Client: My target is an anti-anti-sigma factor from Amycolatopsis, possibly just one domain of it: MTALRAIWTTPDPRTLRGALSGDLDQVTGDDLLTELTAQLTPGLDDVRLDCGTLGHCDSYGLSILLMIARRVRASGANLHLDERPPELERLLHQTRTLDFLTARAPAE

My starting binder is a nanobody: QLQLVESGGGLVQAGGSMRLSCAASGTNNFLLIGWHRQAPGKQRELVAKIVVGFLFYDDSVKGRFTISRDNTKNTVYLQMNSLKVEDTAVYYCAAILDSNIDKTYWGQGTQVTVSS

Modelled complex:
């Protein structure tokens, strides 16, 4: 069980990137949601979560990703889940939630 | 371990309404629970699902069908309104548990026939 850490960067003016490491679960998920929400600014086109070093993600973690997707879409941006490890990939495919998570935001 | 039993199907005229029930016995810790349907000669397709409390609908049924859950009865419902002939199918309840996301539990199915 590993504490979650997110490193936030802005590779360009319209992109927010978060590099995730550790586990996404009941212990860590609320903090991630709070951190991401604080990073959202008007004018972002894309929010990219780099999941390459993400550890375990359980059903609570999935609920957090779904809430993140809603907030990112409401802000007018698109959510991306980059470098998904096999465990996360399997969870998203078995629940058929990937399309929802990465759906493009509605046009203005 | 988990058993799913559908009920409520039958014959209904186009434009009518019908409510399907899926009674679950055993555990109630679902990652996913919902409804699929299979029309004759077609592949089984998703209708609606509940994933960790979030509701998802196929575009063909949005605004006409409503999925809901009664946790006190461990039962999932599909309210089907404004039924069309193309809704005719065998409807299956399906669930996935947190403990093994690679296994899908299926009910036996219930026939819904929509006549014009």
């Amino acid at each position: 069980m590993t504490a979650l850490r997110a490193i936030w960067t802005t590779p360009d003016p319209r992109t927010l990137r978060g590099a995730l490491s550790g586990d996404l679960d009941q212990v860590t998920g609320d903090d991630l949601l709070t951190e991401l929400t604080a990073q959202l600014t008007p004018g972002l086109d894309d929010v990219r979560l780099d999941c390459g070093t993400l550890g375990h993600c359980d059903s609570y973690g999935l609920s957090i990703l779904l809430m993140i997707a809603r907030r990112v879409r409401a802000s007018g941006a698109n959510l991306h889940l980059d470098e998904r490890p096999p465990e996360l990939e399997r969870l998203l495919h078995q629940t058929r939630t990937l399309d929802f998570l990465t759906a493009r935001a509605p046009a203005e | 371990q988990l058993q799913l039993v559908e009920s409520g199907g039958g014959l209904v005229q186009a434009g009518g309404s019908m409510r399907l029930s899926c009674a679950a016995s055993g555990t109630n810790n679902f990652l996913l629970i919902g409804w699929h349907r299979q029309a004759p000669g077609k592949q089984r397709e998703l209708v609606a699902k509940i994933v960790v409390g979030f509701l998802f609908y196929d575009d063909s049924v949005k605004g006409r069908f409503t999925i809901s859950r009664d946790n006190t009865k461990n039962t999932v419902y599909l309210q089907m309104n404004s039924l069309k002939v193309e809704d005719t199918a065998v409807y299956y309840c399906a669930a996935i548990l947190d403990s093994n996301i690679d296994k899908t539990y299926w009910g036996q199915g219930t026939q819904v026939t929509v006549s014009s």

Where does it sit?

Consultant: On a mostly helical patch. Numbering runs sequentially along each chain, with no antibody scheme. In the binder's CDR1, L31 and L32 meet target T95. In CDR2, V51, V52, F54 and F56 cover a surface that includes target L62, L66, M67, T97 and F100, while K49 reaches the backbone of target T95 and loop residue R96. CDR3 meets target S59, R90, L91 and Q94. All structures and outcomes here are computed rather than measured.

Client: Is binding impaired by F56L+T104E?

Consultant: No, it's predicted to be preserved. Binder F56 rests against target T97 and F100, and the smaller leucine keeps only F100. Binder L31 also loses target L91, while position 104 has no lasting contact either way. The starting design remains our template, the best so far.

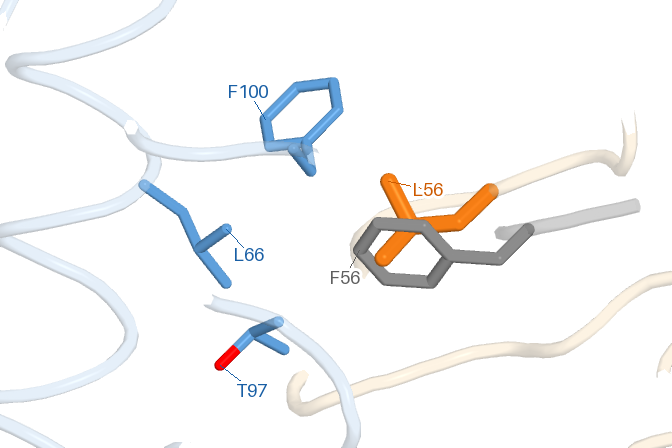
F56L near target L66, T97 and F100, with the old side chain gray, the new one orange and target residues blue. In every panel, a dashed line is a polar contact in that particular model; the description keeps to bonds found in a majority of the models.

Client: Would ordering S99G+T104E give me a better binder than I have now?

Consultant: Yes, a better binder is predicted. Binder position 99 has no stable contact before or after, and E104 only grazes target Q94, so the contacts don't explain the gain. Glycine may let CDR3 bend more comfortably, but neither substitution is isolated. Both enter the template.

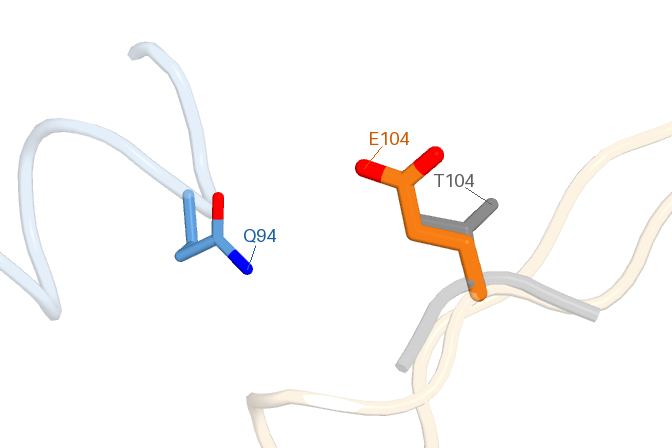
T104E beside target Q94.

Client: Does K49R strengthen how the binder holds onto the target?

Consultant: No, predicted binding gets much weaker. Arginine keeps lysine's hydrogen bonds to the backbone of target T95 and R96 and also leans against R96, but binder I96 loses target Q94. In these surroundings, the larger side chain may shift the fit. The template keeps lysine.

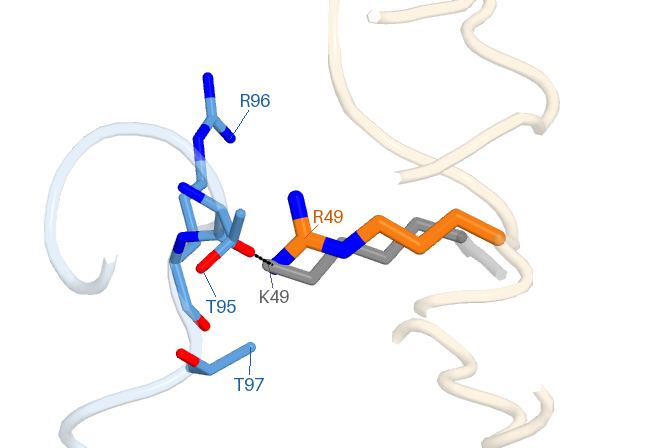
K49R with target T95, R96 and T97.

Client: I'm thinking about L31N+I101S. Worth it?

Consultant: Probably not; binding is predicted to fall sharply. Binder L31 touches target S59, L91 and T95, while binder I101 lies against target R90, L91 and Q94, with a backbone hydrogen bond to Q94. The mutant can't be placed reliably. Two polar replacements plausibly strip the hydrophobic cover from target L91.

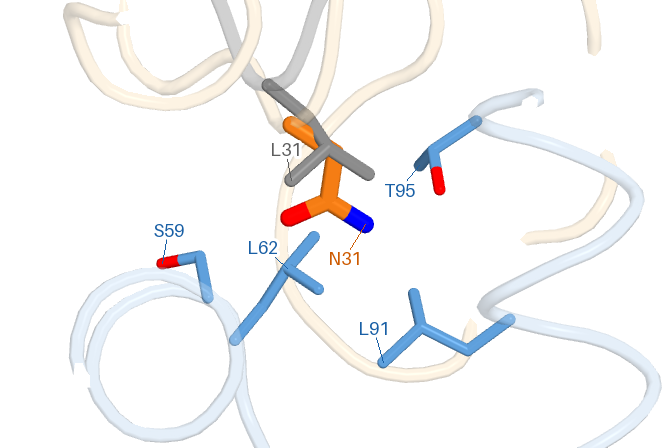
L31N among target S59, L62, L91 and T95.

Client: Is binding impaired by V51A+F54M?

Consultant: Yes, severely, by prediction. Binder V51 sits on target T95 and T97, and the F54 ring spans target S63, L66, M67 and R70. No dependable arrangement emerges for the mutant. Alanine is smaller and methionine lacks a rigid, flat face, so either could loosen the fit.

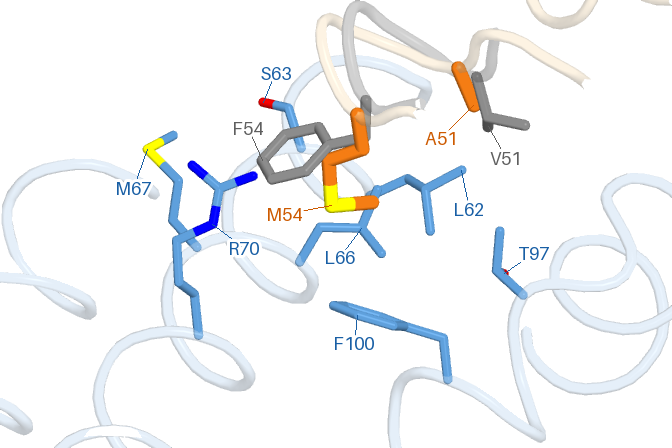
V51A+F54M laid onto the template's pose, with target L62, S63, L66, M67, R70, T97 and F100.

Client: Would ordering L31S+K49Q give me a better binder?

Consultant: No, a much worse one is expected. Its position on the target is uncertain, so I can only infer why. Serine would offer little of leucine's nonpolar surface to target L91 and T95, and neutral glutamine may replace lysine poorly at the target backbone.

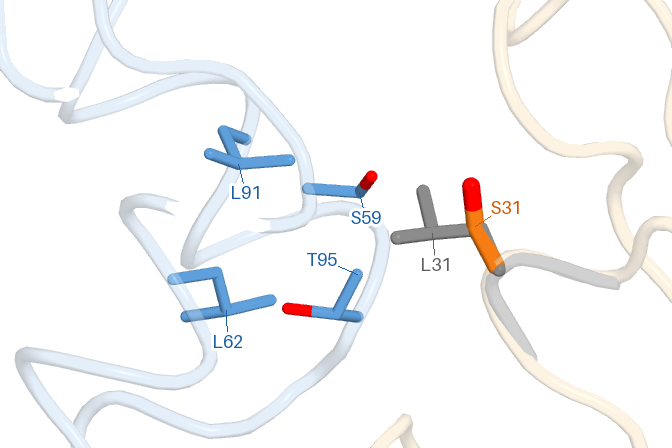
L31S overlaid on the template's pose, with target S59, L62, L91 and T95.

Client: Does L31F strengthen the binder's hold?

Consultant: No, modelled binding gets far weaker. Leucine fits against target S59, L91 and T95, whereas phenylalanine yields no trustworthy complex. This substitution comes alone and stays hydrophobic, which suggests that size and shape matter here.

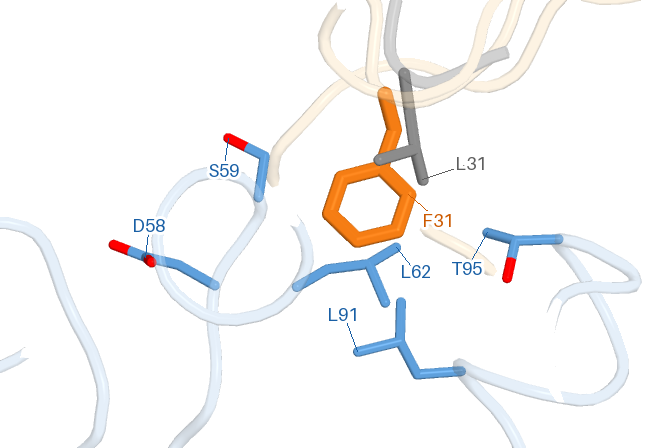
L31F with target D58, S59, L62, L91 and T95.

Client: I'm considering I96V. Worth it?

Consultant: Probably not; binding is predicted to fall. Binder I96 rests on target Q94, and valine, one carbon smaller, no longer holds that contact. It seems to lack the reach.

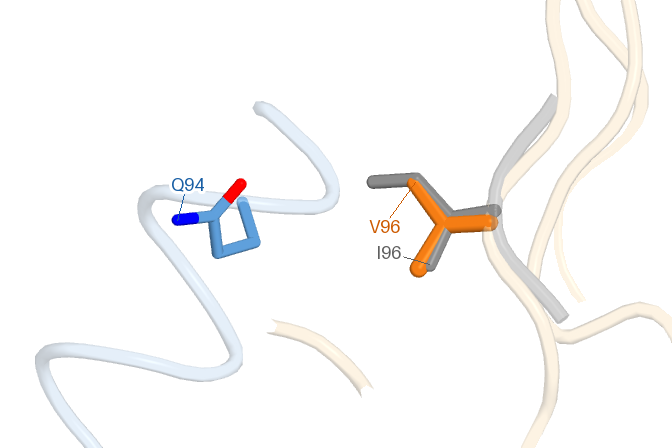
I96V beside target Q94.

Client: Is binding impaired by L32Y+F56L?

Consultant: Not at all; it's predicted to be enhanced. Binder L32 touches only target T95, while tyrosine adds target R96, and aromatic rings often lie well against arginine. Binder L56 keeps target F100 but gives up L66 and T97. Tyrosine is a plausible source of the gain, though the pair leaves that open. Both join the template.

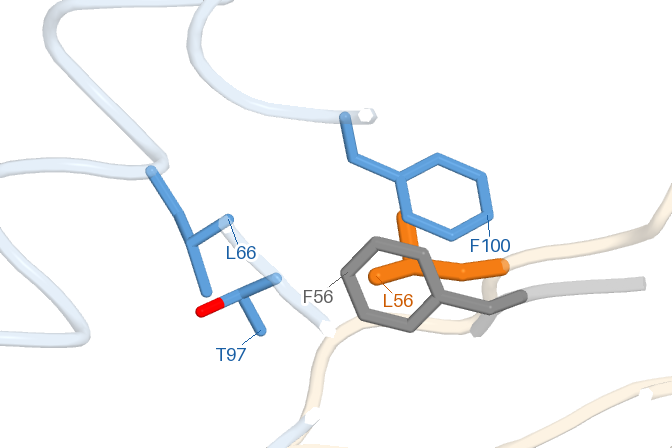
F56L with target L66, T97 and F100.

Client: Would ordering V51L+I96L improve on what I have now?

Consultant: No, the prediction is a much worse binder. Position 51 spreads from target T97 onto L62, L66 and T95 as well, and binder L96 touches target T95 besides Q94. Extra contact needn't mean a better fit: these leucines may crowd the interface or distort their loops.

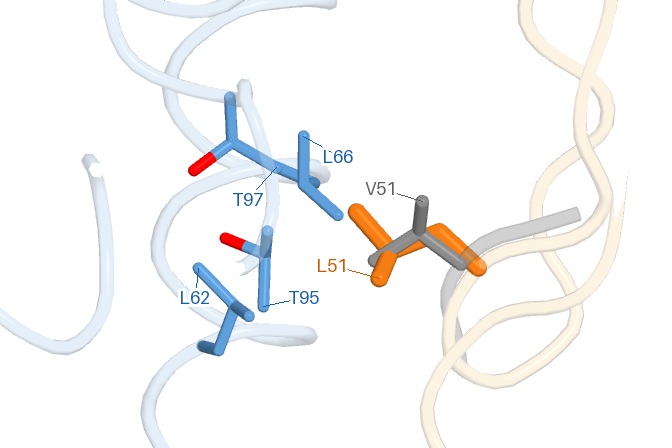
V51L among target L62, L66, T95 and T97.

Client: Does K49R strengthen the hold of the current template?

Consultant: Yes, it's predicted to strengthen binding. Lysine hydrogen-bonds to the backbone of target T95 and R96. Arginine keeps only the R96 bond, but binder framework residue L46 now meets that residue too. The template has gained L32Y+F56L since this substitution last came up, so its value apparently depends on its neighbours. R49 is carried forward.

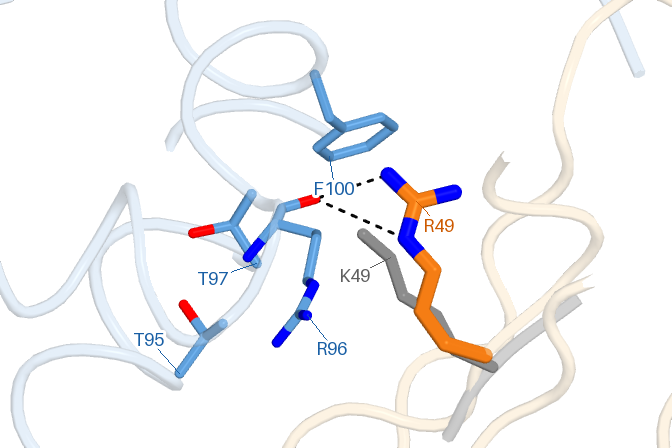
K49R with target T95, R96, T97 and F100.

Client: I'm thinking about F54L+D102W. Worth it?

Consultant: Probably not; a large drop in binding is predicted. Leucine at binder position 54 keeps target L66 and R70 and gains F100, but loses S63 and M67. Tryptophan trades the salt bridge between binder D102 and target R90 for uncharged contact. Either loss could be responsible.

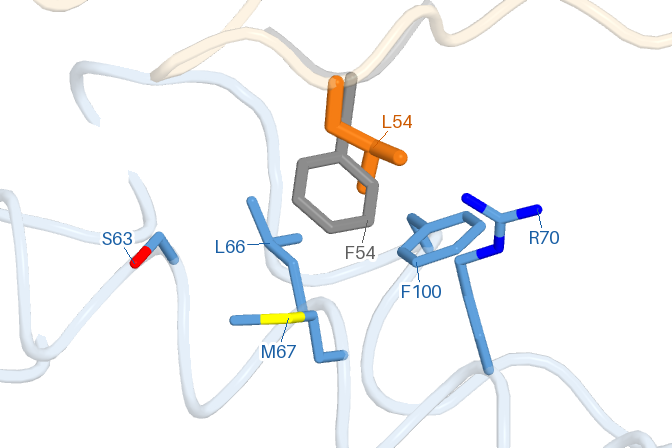
F54L with target S63, L66, M67, R70 and F100.

Client: Is binding impaired by F54D?

Consultant: Yes, it's predicted to be badly impaired. Aspartate forms a salt bridge with target R70 and still touches L66, but loses S63 and M67. Binder R49 also settles against target R96. The new charge pair apparently can't repay the loss of a ring covering a largely hydrophobic surface.

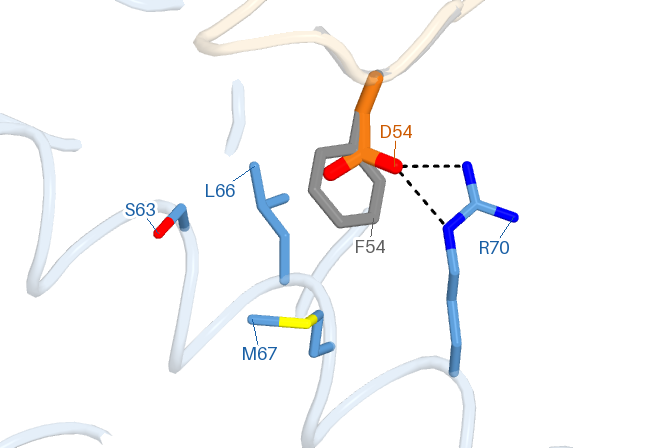
F54D with target S63, L66, M67 and R70.

Client: Would ordering R49G give me a better binder?

Consultant: No, a worse one is expected. Glycine has no side chain to hydrogen-bond with the backbone of target R96. Binder V51 gains target T95 and binder E104 hydrogen-bonds to target Q94, but these seem not to compensate.

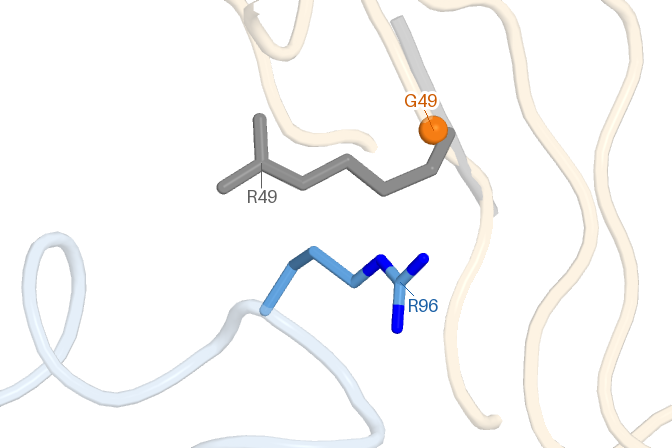
R49G beside target R96.

Client: Does G99D+E104D strengthen the binder's grip?

Consultant: No, computed binding gets much weaker. In this template, binder E104 forms a salt bridge with target R96. The shorter aspartate loses it and merely brushes target Q94, which binder I101 no longer rests against. Position 99 has no stable contact either way, though replacing glycine might strain the loop.

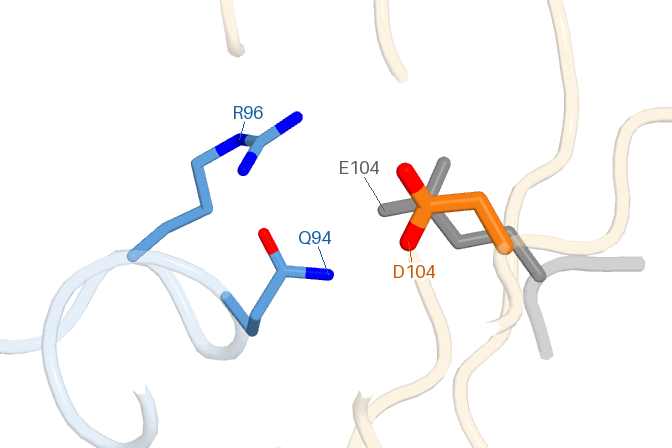
E104D with target Q94 and R96.

Client: What about Y32L+I96L? Worth it?

Consultant: Probably not; binding is predicted to fall. Binder position 32 keeps target T95 but loses R96, while binder L96 adds target T95 to its Q94 contact. That fits a useful role for tyrosine, but I96L appears in an earlier weakened mutant too and may share the blame.

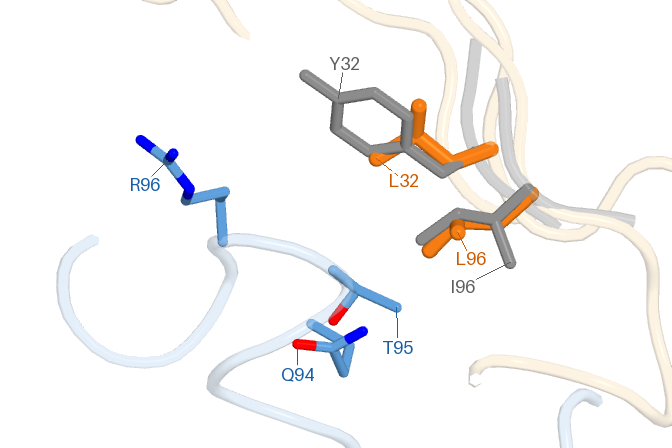
Y32L+I96L with target Q94, T95 and R96.

Client: Is binding impaired by E104Q?

Consultant: No, it's predicted to be preserved. The salt bridge to target R96 becomes a hydrogen bond. Glutamine is as long as glutamate, so reach may matter more than charge here. The template keeps E104.

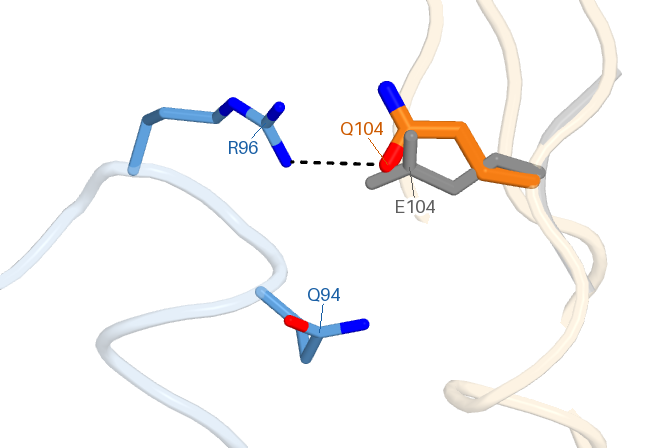
E104Q with target Q94 and R96.

Client: Would ordering L56S+D102Q give me a better binder?

Consultant: No, a far worse one is predicted. Binder L56 rests on target F100 and binder D102 pairs with target R90, but the mutant finds no convincing placement. Serine would give up hydrophobic contact and glutamine the charge pair, and their effects can't be separated.

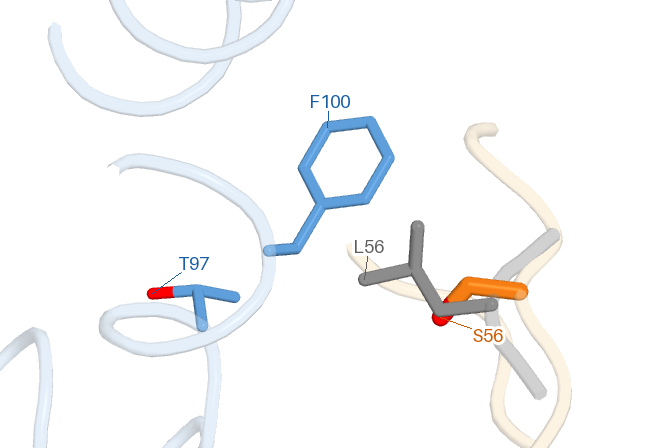
L56S with target T97 and F100.

Client: Does Y32F+V51P strengthen the hold on the target?

Consultant: No, predicted binding gets much weaker. Binder Y32 meets target T95 and R96, and binder V51 meets target T97, while the mutant's contacts are too uncertain to describe. Proline may distort CDR2, though losing tyrosine's hydroxyl could also matter.

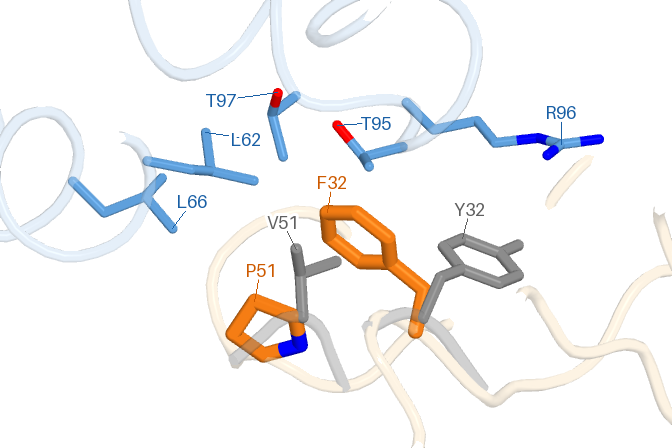
Y32F+V51P laid onto the template's pose, with target L62, L66, T95, R96 and T97.

Client: Which design comes out best?

Consultant: The one carrying L32Y+K49R+F56L+S99G+T104E. It's predicted to bind far better than the start, and its interface is modelled with confidence.

Its sequence is: QLQLVESGGGLVQAGGSMRLSCAASGTNNFLYIGWHRQAPGKQRELVARIVVGFLLYDDSVKGRFTISRDNTKNTVYLQMNSLKVEDTAVYYCAAILDGNIDKEYWGQGTQVTVSS

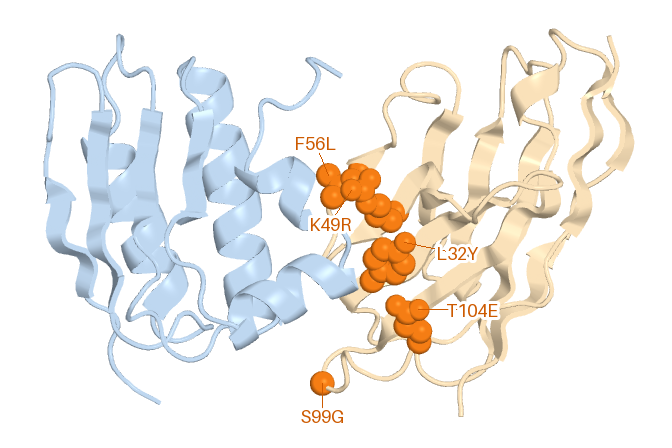
The whole final complex, with the target pale blue, the binder pale orange and side chains that differ from the start as orange spheres.

Client: So what does this target want from a binder?

Consultant: The predictions favor closely fitted hydrophobic side chains over its helices. That means the binder's F54 ring across target S63, L66, M67 and R70, L31 against target S59 and T95, and a compact V51 on target T97. Binder I96 and I101 both meet target Q94, and leucine or phenylalanine at binder position 56 covers target F100.

Around target R96, they favor the binder's Y32, a long hydrogen-bond donor at 49, and glutamate or glutamine at 104. Arginine at 49 helps only in the template containing L32Y+F56L. The best design also keeps G99, the D98 hydrogen bond to target S59 and the D102 salt bridge to target R90, though none is tested alone.

Among binder substitutions, the predictions argue against phenylalanine at 31, aspartate at 54, glycine at 49 and valine at 96. Paired substitutions suggest, less firmly, avoiding small polar residues at 31, 56 and 101, and leaving V51 as it is. They favor the right shape and reach over simply adding contacts.